# Side-chain replacements in an antibody Fv against a bacterial monooxygenase

The target is a bacterial antibiotic biosynthesis monooxygenase, or possibly one domain of it: MSEPTASSERPAPPVGSVVRLWHGWVETVNKDEYIAYMDRSGMAGYRETPGNRGAYIMSRDHEDGRSTIVTVSYWESFDAIRAFAGDEIDRARFYPEDDQFLVDREWIVTHYTVGA

The starting Fv, numbered sequentially along each chain: VH: DVQLQESGPSLVKPSQTLSLTCSVTGDSSTVEFLSWIRKFPGNRLEYMGYVSQRGKAKYNPSLKSRISITRDTSKNQYYLDLNSVTTEDTATYYCANDMGEYWGQGTLVTVSA VL: DIVLTQSPATLSVTPGNSVSLSCRASQSIENSLHWYQQKSHESPRLLIKAASTLESGIPSRFSGSGSGTDFTLSINSVETEDFGMYFCQQLLRSPLTFGGGTKLEIK

Computed backbone of the complex, before any changes:
């Protein structure tokens, strides 16, 4: 038995939700492989965590043959992130194969609160 | 908890290679990246580079042609080699984890003829 | 390279008074900044992570604020054990860099 859906329009994250944002840099030739790796590693881990409302990977190619990778995740609260990351929520978490892809990386993860 | 300790010579002649060891004891799993940092006379700190648990290193471009950071997993030891030293390399050398929670005690290395 | 400029170079204070130390970045580093204390003959000690998060075991009289390019370390009611050097470090982009330090000394 299924519940009826209330709307065909996707709701925006509620005010007070938290966005977790990270940047890394790779060689463009490796971008697609790295995105696939992250999707099945770090992003999958986020999506499995209670209180996660989505996790996405974005990229931008540059003329020098490198690409910026951005991960964006949405969370119910800072407490939901602490349940995932412990008290060190600002610390970036890396997986074993990140080393072979990343030419540079952010060590600190930035968090934003949805205001509107 | 984890403990870091630097060891190596305190005096190195110009043009030689400065070689230091960082020994890690305790819960070594908390050291995902091992960094080397040095403090010059006059209190200027310089981040030299790091090595990951997989053995991948990244160096400050100012040192890239002279520096090597490596590890020996069987000994829980990390190594700094700095080639072709000059008196400008006189400093206190530290190892630290990536987020700076744990530092060795530091070792003063003097480069002098 | 991202340059961190700390001011003042030296700050003299009487124990019991409060102080603020400045760190300015040459470009936005968001909140990717650590603060360290280093006393004579000791290793650096992490005080503040990510601009404002107090490290475990650090007295609550220490606090950090700011984001982007302007950061402040505040010490409320300075104690005699607080005298020494203070450094900021950016962790946004390689090479990671430190500020030039502020010496906190007794007046």
């Amino acid at each position: 038995m299924s519940e009826p859906t209330a709307s065909s329009e996707r709701p925006a994250p509620p005010v007070g939700s938290v966005v977790r944002l990270w940047h890394g840099w790779v060689e463009t030739v490796n971008k697609d492989e790295y995105i696939a790796y992250m999707d099945r590693s770090g992003m999958a881990g986020y999506r499995e965590t209670p209180g996660n409302r989505g996790a996405y990977i974005m990229s931008r190619d540059h003329e020098d043959g490198r690409s910026t990778i951005v991960t964006v995740s949405y969370w119910e609260s800072f407490d939901a992130i602490r349940a995932f990351a412990g008290d060190e929520i600002d610390r970036a978490r890396f997986y074993p194969e990140d080393d072979q892809f990343l030419v540079d990386r952010e060590w600190i993860v930035t968090h934003y609160t949805v205001g509107a | 908890d984890v403990q870091l300790q630097e060891s190596g010579p305190s005096l190195v002649k110009p043009s030689q290679t400065l070689s230091l060891t960082c020994s890690v004891t305790g819960d070594s799993s908390t050291v995902e990246f091992l960094s080397w940092i040095r403090k010059f006379p006059g209190n200027r700190l310089e981040y030299m580079g790091y090595v990951s648990q997989r053995g991948k290193a990244k160096y400050n471009p100012s040192l890239k042609s002279r520096i090597s950071i490596t590890r020996d997993t069987s000994k829980n030891q990390y190594y700094l080699d700095l080639n072709s030293v000059t008196t400008e390399d006189t400093a206190t050398y530290y190892c630290a984890n990536d987020m700076g929670e744990y530092w060795g005690q530091g070792t003063l290395v003097t480069v002098s003829a | 390279d991202i340059v961190l400029t700390q001011s003042p170079a030296t700050l003299s204070v009487t124990p019991g008074n409060s102080v603020s130390l400045s760190c300015r970045a040459s470009q936005s580093i968001e909140n990717s900044l650590h603060w360290y204390q280093q006393k004579s003959h000791e290793s650096p000690r992490l005080l503040i992570k990510a601009a404002s998060t107090l490290e475990s075991g650090i007295p609550s009289r220490f606090s950090g604020s700011g984001s982007g390019t302007d950061f402040t370390l505040s010490i409320n009611s300075v104690e005699t054990e607080d005298f020494g050097m203070y450094f900021c470090q950016q962790l946004l982009r390689s090479p990671l860099t430190f500020g030039g330090g502020t010496k906190l000394e007794i007046k």

Every structure and every verdict on binding here comes from prediction, not measurement.

## Around target Trp107

The first mutant combines heavy-chain Phe33Asp with light-chain Arg93Glu, and it scores far below the starting design, which remains the baseline. Heavy-chain Phe33 lies against target Phe94, Arg105 and Trp107, while light-chain Arg93 rests on target Trp25 and forms a salt bridge with target Asp104. The mutant cannot be placed reliably. One new carboxylate would face aromatic rings and the other an acid, so either could be responsible.

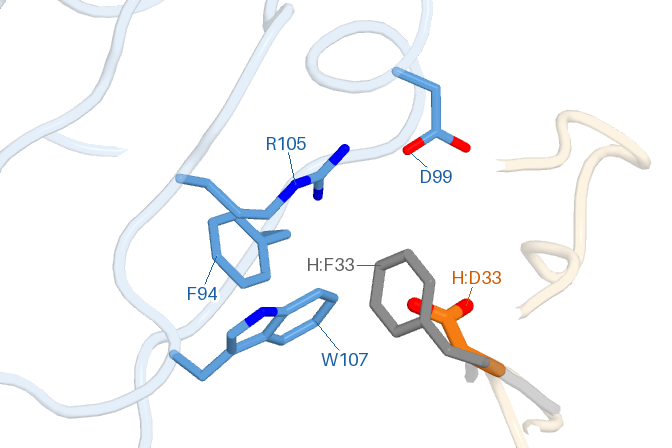
Heavy-chain Phe33Asp laid onto the baseline pose, with the old side chain gray, the new one orange, and target Phe94, Asp99, Arg105 and Trp107 blue. Dashes in these pictures mark polar contacts in a single prediction; the text follows the consensus of the predictions, so the two can differ.

Light-chain Leu96Ala, on its own, scores far below the baseline. The leucine touches target Trp107, and with alanine there the predicted complex becomes uncertain. Removing just three carbons probably takes away important nonpolar support for the indole ring.

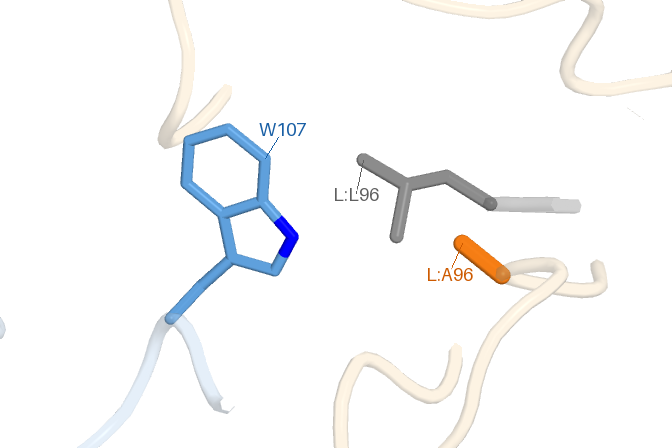
Light-chain Leu96Ala beside target Trp107.

With light-chain Lys49Tyr and Leu91Met together, the design scores below the baseline. The framework lysine's salt bridge to target Glu88 gives way to simple packing by tyrosine. Methionine keeps the contact with target Trp107, but light-chain Leu96 loses its own. Either loss could matter, and a new salt bridge from heavy-chain Arg54 to target Glu97 apparently does not compensate.

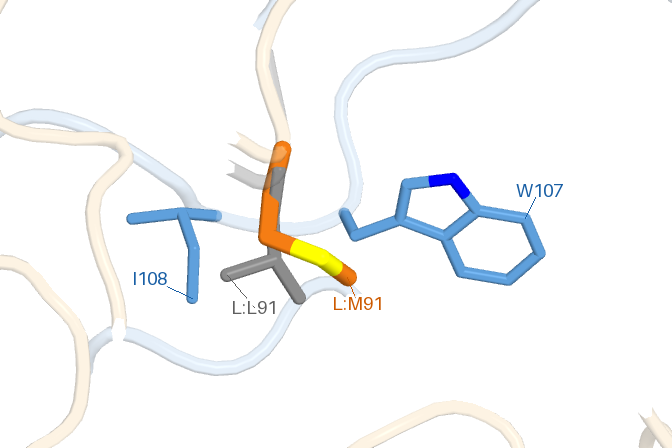
Light-chain Leu91Met with target Trp107 and Ile108.

Pairing heavy-chain Phe33Leu with heavy-chain Lys56Gly gives a mutant that scores below the baseline. Leucine still reaches target Trp107 but not Phe94 or Arg105, which the broader ring also covers. Glycine hardly meets target Asp99, where the lysine side chain lay. Both replacements thin the interface, and their costs cannot be separated.

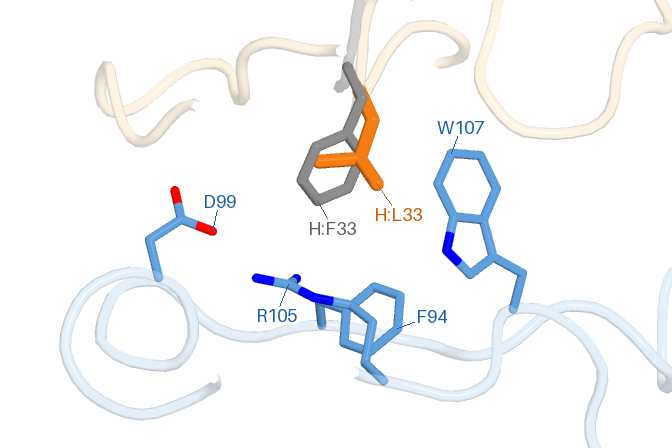
Heavy-chain Phe33Leu among target Phe94, Asp99, Arg105 and Trp107.

Heavy-chain Tyr50Gly plus light-chain Ser32Asn scores far below the baseline. The tyrosine sits against target Trp107 and the serine against target Ile108. There is no dependable model of the new contacts, but deleting an aromatic ring could open a gap, and the larger, polar asparagine may fit poorly beside isoleucine.

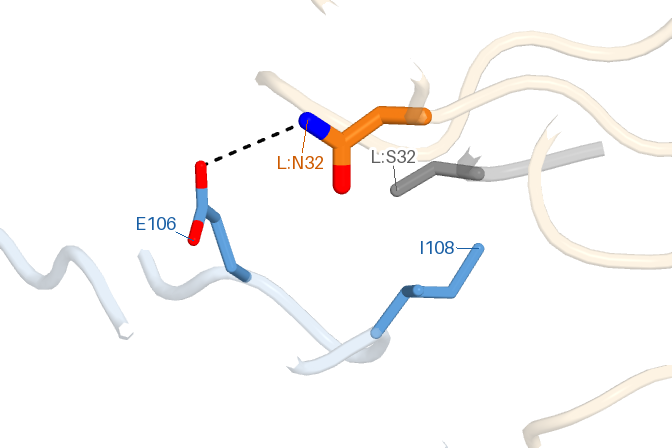
Light-chain Ser32Asn near target Glu106 and Ile108.

## The light-chain loops and their neighbors

The mutant carrying light-chain Glu30Phe and Arg93Lys scores about level with the baseline and is not kept. In CDR-L1, Glu30 only grazes target Thr110 and Tyr112, whereas phenylalanine settles against target His23. In CDR-L3, lysine preserves the contact with target Trp25 but not the salt bridge to target Asp104. A gain may offset a loss, or neither may matter much.

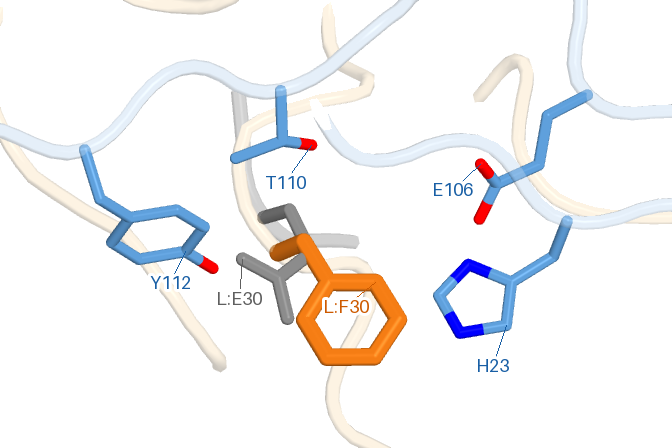
Light-chain Glu30Phe with target His23, Glu106, Thr110 and Tyr112.

The single replacement light-chain Leu91Phe scores far below the baseline. Leucine here contacts target Trp107, and the phenylalanine mutant has no well-defined position on the target. Since both side chains are hydrophobic, shape is the likely problem: a rigid ring may not fit where leucine, or a flexible methionine, can lie against the indole.

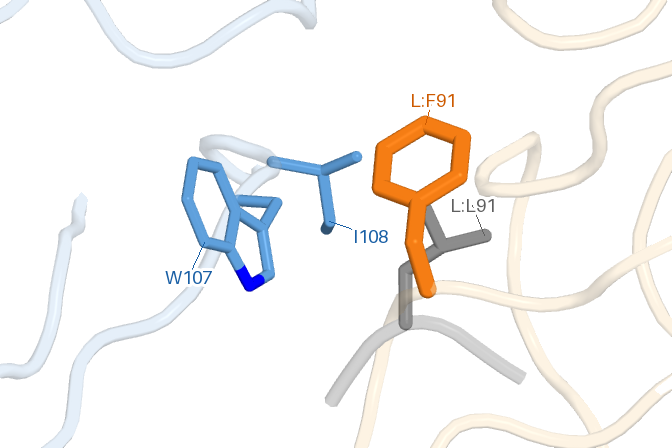
Light-chain Leu91Phe beside target Trp107 and Ile108.

Next come heavy-chain Asn97Ser and light-chain Arg93Ser, which together score far below the baseline. The asparagine only brushes target Arg91, while the binder's arginine engages target Trp25 and Asp104, contacts that serine is probably too short to keep. The mutant's pose is too uncertain to check this, and the asparagine might also help shape CDR-H3.

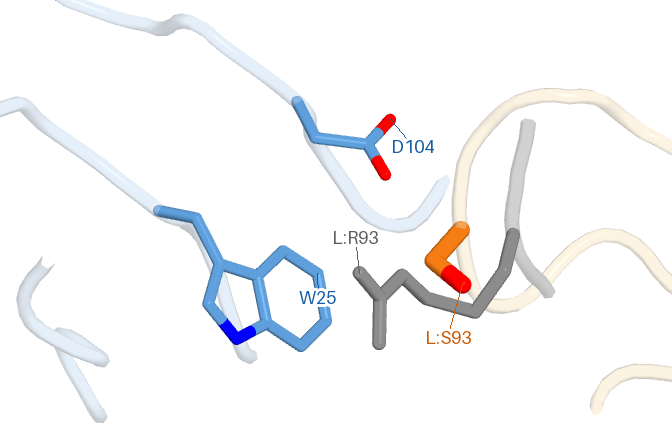
Light-chain Arg93Ser with target Trp25 and Asp104.

## The heavy-chain loops

Heavy-chain Val31Ile and Gln53Lys together score above the baseline, and both are carried forward. Neither position, in CDR-H1 and CDR-H2 respectively, touches the target consistently before or after. The new contacts appear elsewhere: heavy-chain Glu32 meets target Phe94, heavy-chain Lys56 hydrogen-bonds to the backbone of target Asp99, and light-chain Leu91 reaches target Ile108. The loops may settle differently, but direct contacts do not explain the gain.

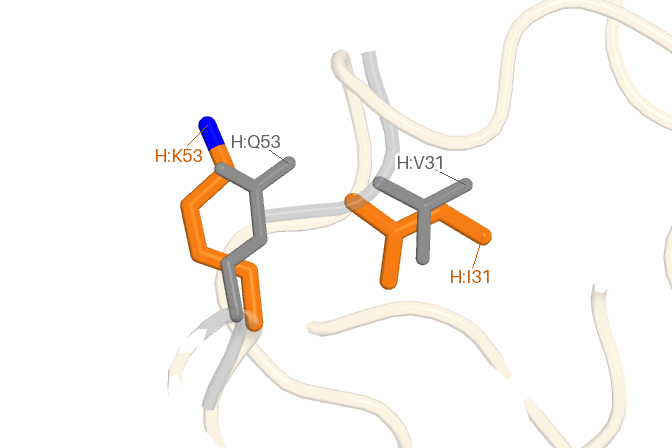
Heavy-chain Val31Ile and Gln53Lys, with no target residue near enough to be drawn.

On this background, heavy-chain Asp98Asn with light-chain Arg93Ser scores much the same as the baseline, which stands. Asparagine stays against target Trp107 but gives up the salt bridge to target Arg91, and serine holds neither target Trp25 nor Asp104. The recently gained packing by heavy-chain Glu32 and light-chain Leu91 also disappears. The two salt bridges therefore seem dispensable here, although a benefit from one replacement could hide a cost from the other.

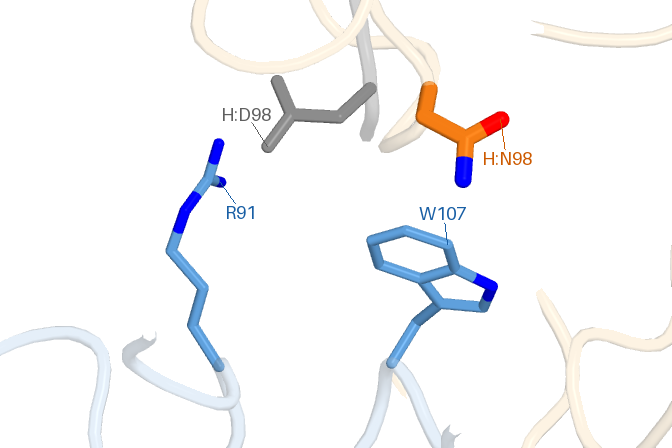
Heavy-chain Asp98Asn with target Arg91 and Trp107.

Heavy-chain Asp98Gln alone scores above the baseline and takes its place. Glutamine keeps the contact with target Trp107 and loses the salt bridge to target Arg91. Heavy-chain Glu32 leaves target Phe94, and heavy-chain Lys56 and Lys58 lose their hydrogen bonds to the target backbone, so the contacts alone do not account for the result. Possibly, burying a carboxylate beside the indole costs more in lost hydration than the salt bridge repays.

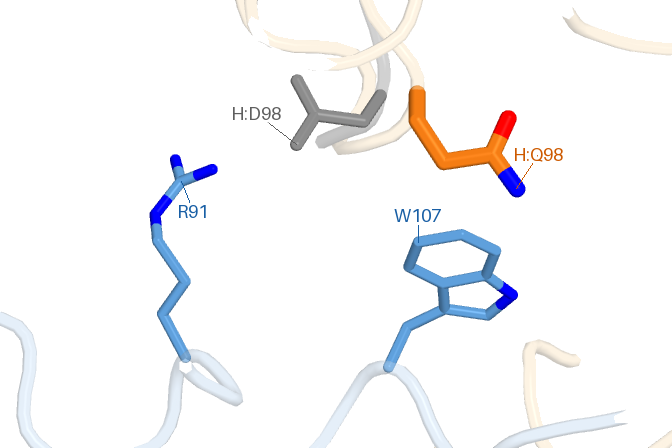
Heavy-chain Asp98Gln beside target Arg91 and Trp107.

## CDR-H3, CDR-L3 and their surroundings

Light-chain Leu96Ala, now made in the design with heavy-chain Gln98, scores far below the baseline. Alanine has no lasting contact with the target, where leucine reaches target Trp107, and light-chain Arg93 slips off target Trp25. Heavy-chain Lys58 regains its hydrogen bond to the backbone of target Val103, to little apparent benefit. The same large penalty on two backgrounds argues that this leucine is central to the predicted binding.

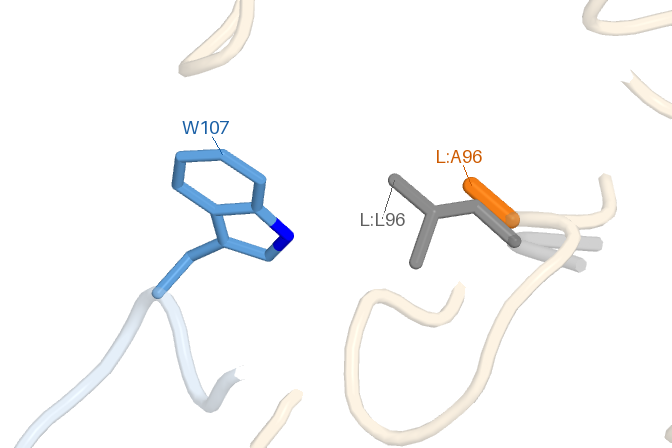
Light-chain Leu96Ala next to target Trp107.

The heavy-chain Met99Val mutant scores below the baseline. Methionine lies against target Arg91, which the shorter, branched valine scarcely reaches. Light-chain Ala50 also loses target Ile108, and light-chain Glu55 comes close to the like charge of target Glu88. The methionine's length may help seat the neighboring light chain as well as provide a contact.

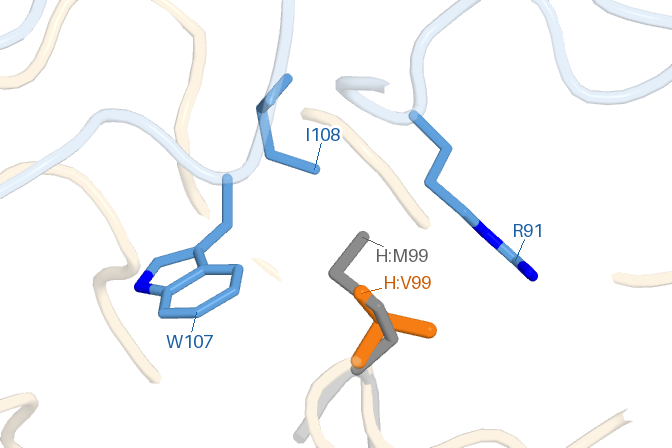
Heavy-chain Met99Val with target Arg91, Trp107 and Ile108.

With light-chain Arg93Asp as its only replacement, the design scores below the baseline. The contact with target Trp25 goes, and the salt bridge to target Asp104 becomes a close approach of two acids. Neighboring light-chain Ser94 also loses its backbone hydrogen bond to that target aspartate. Because serine at light-chain position 93 is tolerated in one pairing, repulsion may matter more than the missing arginine.

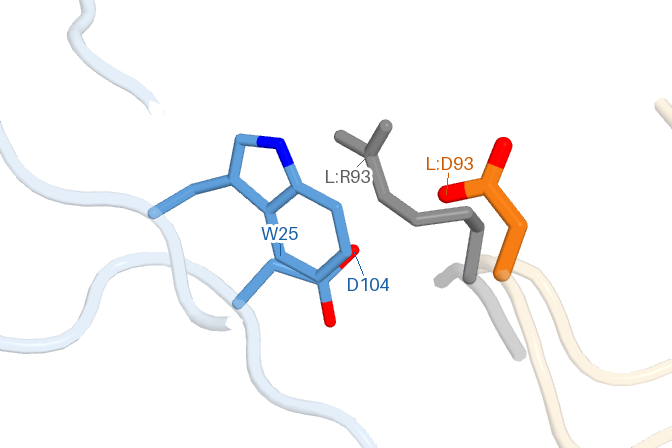
Light-chain Arg93Asp near target Trp25 and Asp104.

Heavy-chain Gln98Trp combined with light-chain His34Trp scores far below the baseline. The glutamine rests on target Trp107, and the histidine lies just within reach of target Ile108. No convincing arrangement emerges for the mutant. Two added indoles plausibly overfill this region, though one might be enough to do so.

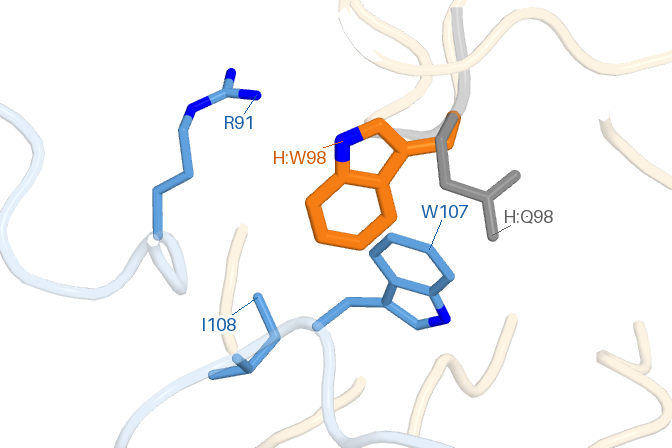
Heavy-chain Gln98Trp laid onto the baseline pose, with target Arg91, Trp107 and Ile108.

A mutant with heavy-chain Ser52Glu and light-chain Leu96Tyr scores far below the baseline. Its placement is unreliable, so the explanation has to come from the old contacts. Serine hydrogen-bonds to target Asp99, which would tend to repel a glutamate. Tyrosine, meanwhile, would put a larger ring and a hydroxyl where leucine fits against target Trp107.

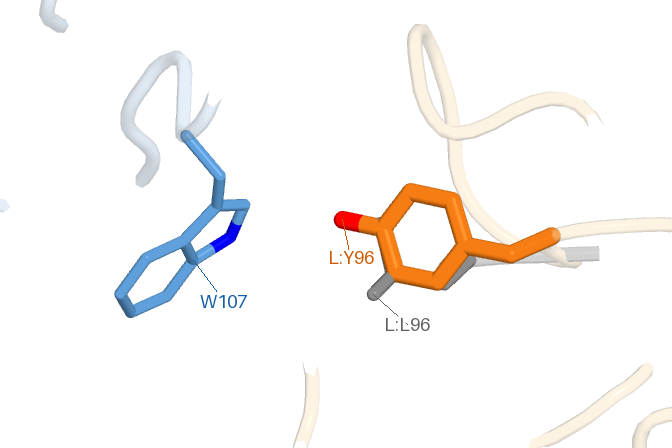
Light-chain Leu96Tyr beside target Trp107.

Together, heavy-chain Phe33Ile and light-chain Arg93Leu score far below the baseline. Isoleucine retains target Trp107 but loses target Phe94 and Arg105, just as leucine does at that position. The new light-chain leucine covers target Trp25 but cannot pair with target Asp104. Light-chain Leu96 also comes away from target Trp107, although heavy-chain Lys58 recovers its bond to the target Val103 backbone. Hydrophobicity alone seems an inadequate substitute at one or both positions.

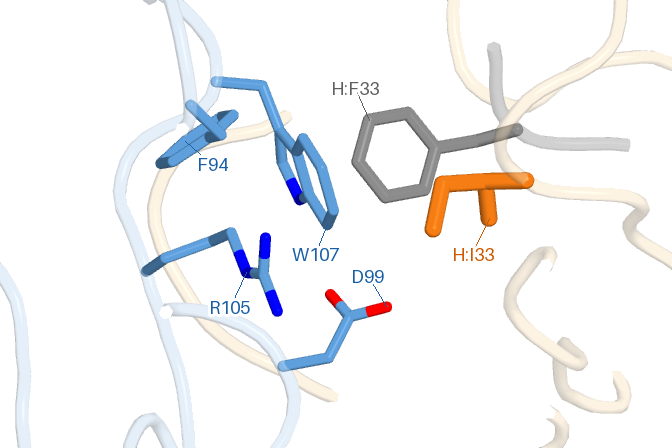
Heavy-chain Phe33Ile among target Phe94, Asp99, Arg105 and Trp107.

Heavy-chain Gln98Val with light-chain Leu92Arg scores above the baseline, and both replacements are kept. Valine maintains the contact with target Trp107 using a compact, nonpolar side chain. Arginine lies against target Glu106 as the leucine did, and adds a salt bridge to it. Each change suits its surroundings, but neither is tested alone, so the gain belongs to the pair.

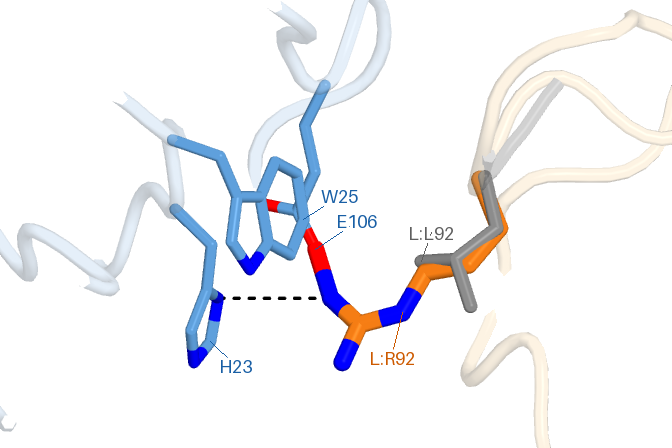
Light-chain Leu92Arg with target His23, Trp25 and Glu106.

## The whole interface

The best design carries heavy-chain Val31Ile, Gln53Lys and Asp98Val (by way of glutamine), plus light-chain Leu92Arg. It scores far above the starting Fv, and its interface is predicted with confidence.

Its sequence: VH: DVQLQESGPSLVKPSQTLSLTCSVTGDSSTIEFLSWIRKFPGNRLEYMGYVSKRGKAKYNPSLKSRISITRDTSKNQYYLDLNSVTTEDTATYYCANVMGEYWGQGTLVTVSA VL: DIVLTQSPATLSVTPGNSVSLSCRASQSIENSLHWYQQKSHESPRLLIKAASTLESGIPSRFSGSGSGTDFTLSINSVETEDFGMYFCQQLRRSPLTFGGGTKLEIK

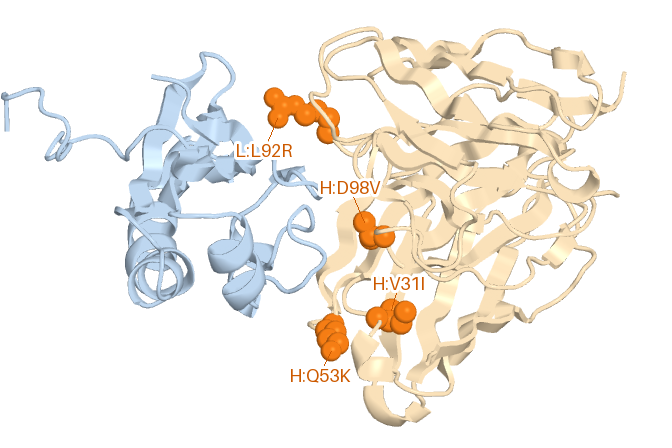
The whole final complex, with the target pale blue, the binder pale orange and the side chains that differ from the start as orange spheres.

Above all, the predictions favor a closely fitted, largely nonpolar surround for target Trp107, built from heavy-chain Phe33, Tyr50 and Val98 and light-chain Leu91 and Leu96. The clearest evidence concerns the two leucines, where enlarging the first to phenylalanine or trimming the second to alanine is very costly. Aromatic rings appear preferable at heavy-chain 33 and 50, though both were changed only in pairs. Heavy-chain 98 does best with an uncharged side chain of modest size, even at the price of a salt bridge.

Around that center, the models favor basic or hydrogen-bonding partners for the target's acids: light-chain Arg92 for Glu106, light-chain Arg93 and Ser94 for Asp104, light-chain Lys49 for Glu88, and heavy-chain Ser52 for Asp99. Of these, light-chain 93 shows some latitude. The long heavy-chain Met99 suits target Arg91, and heavy-chain Ile31 and Lys53 are worth keeping as a pair despite making no steady contact. For stronger predicted binding, avoid placing acids opposite target Asp104 and probably Asp99, opening gaps beside target Trp107, or forcing extra rings in around it.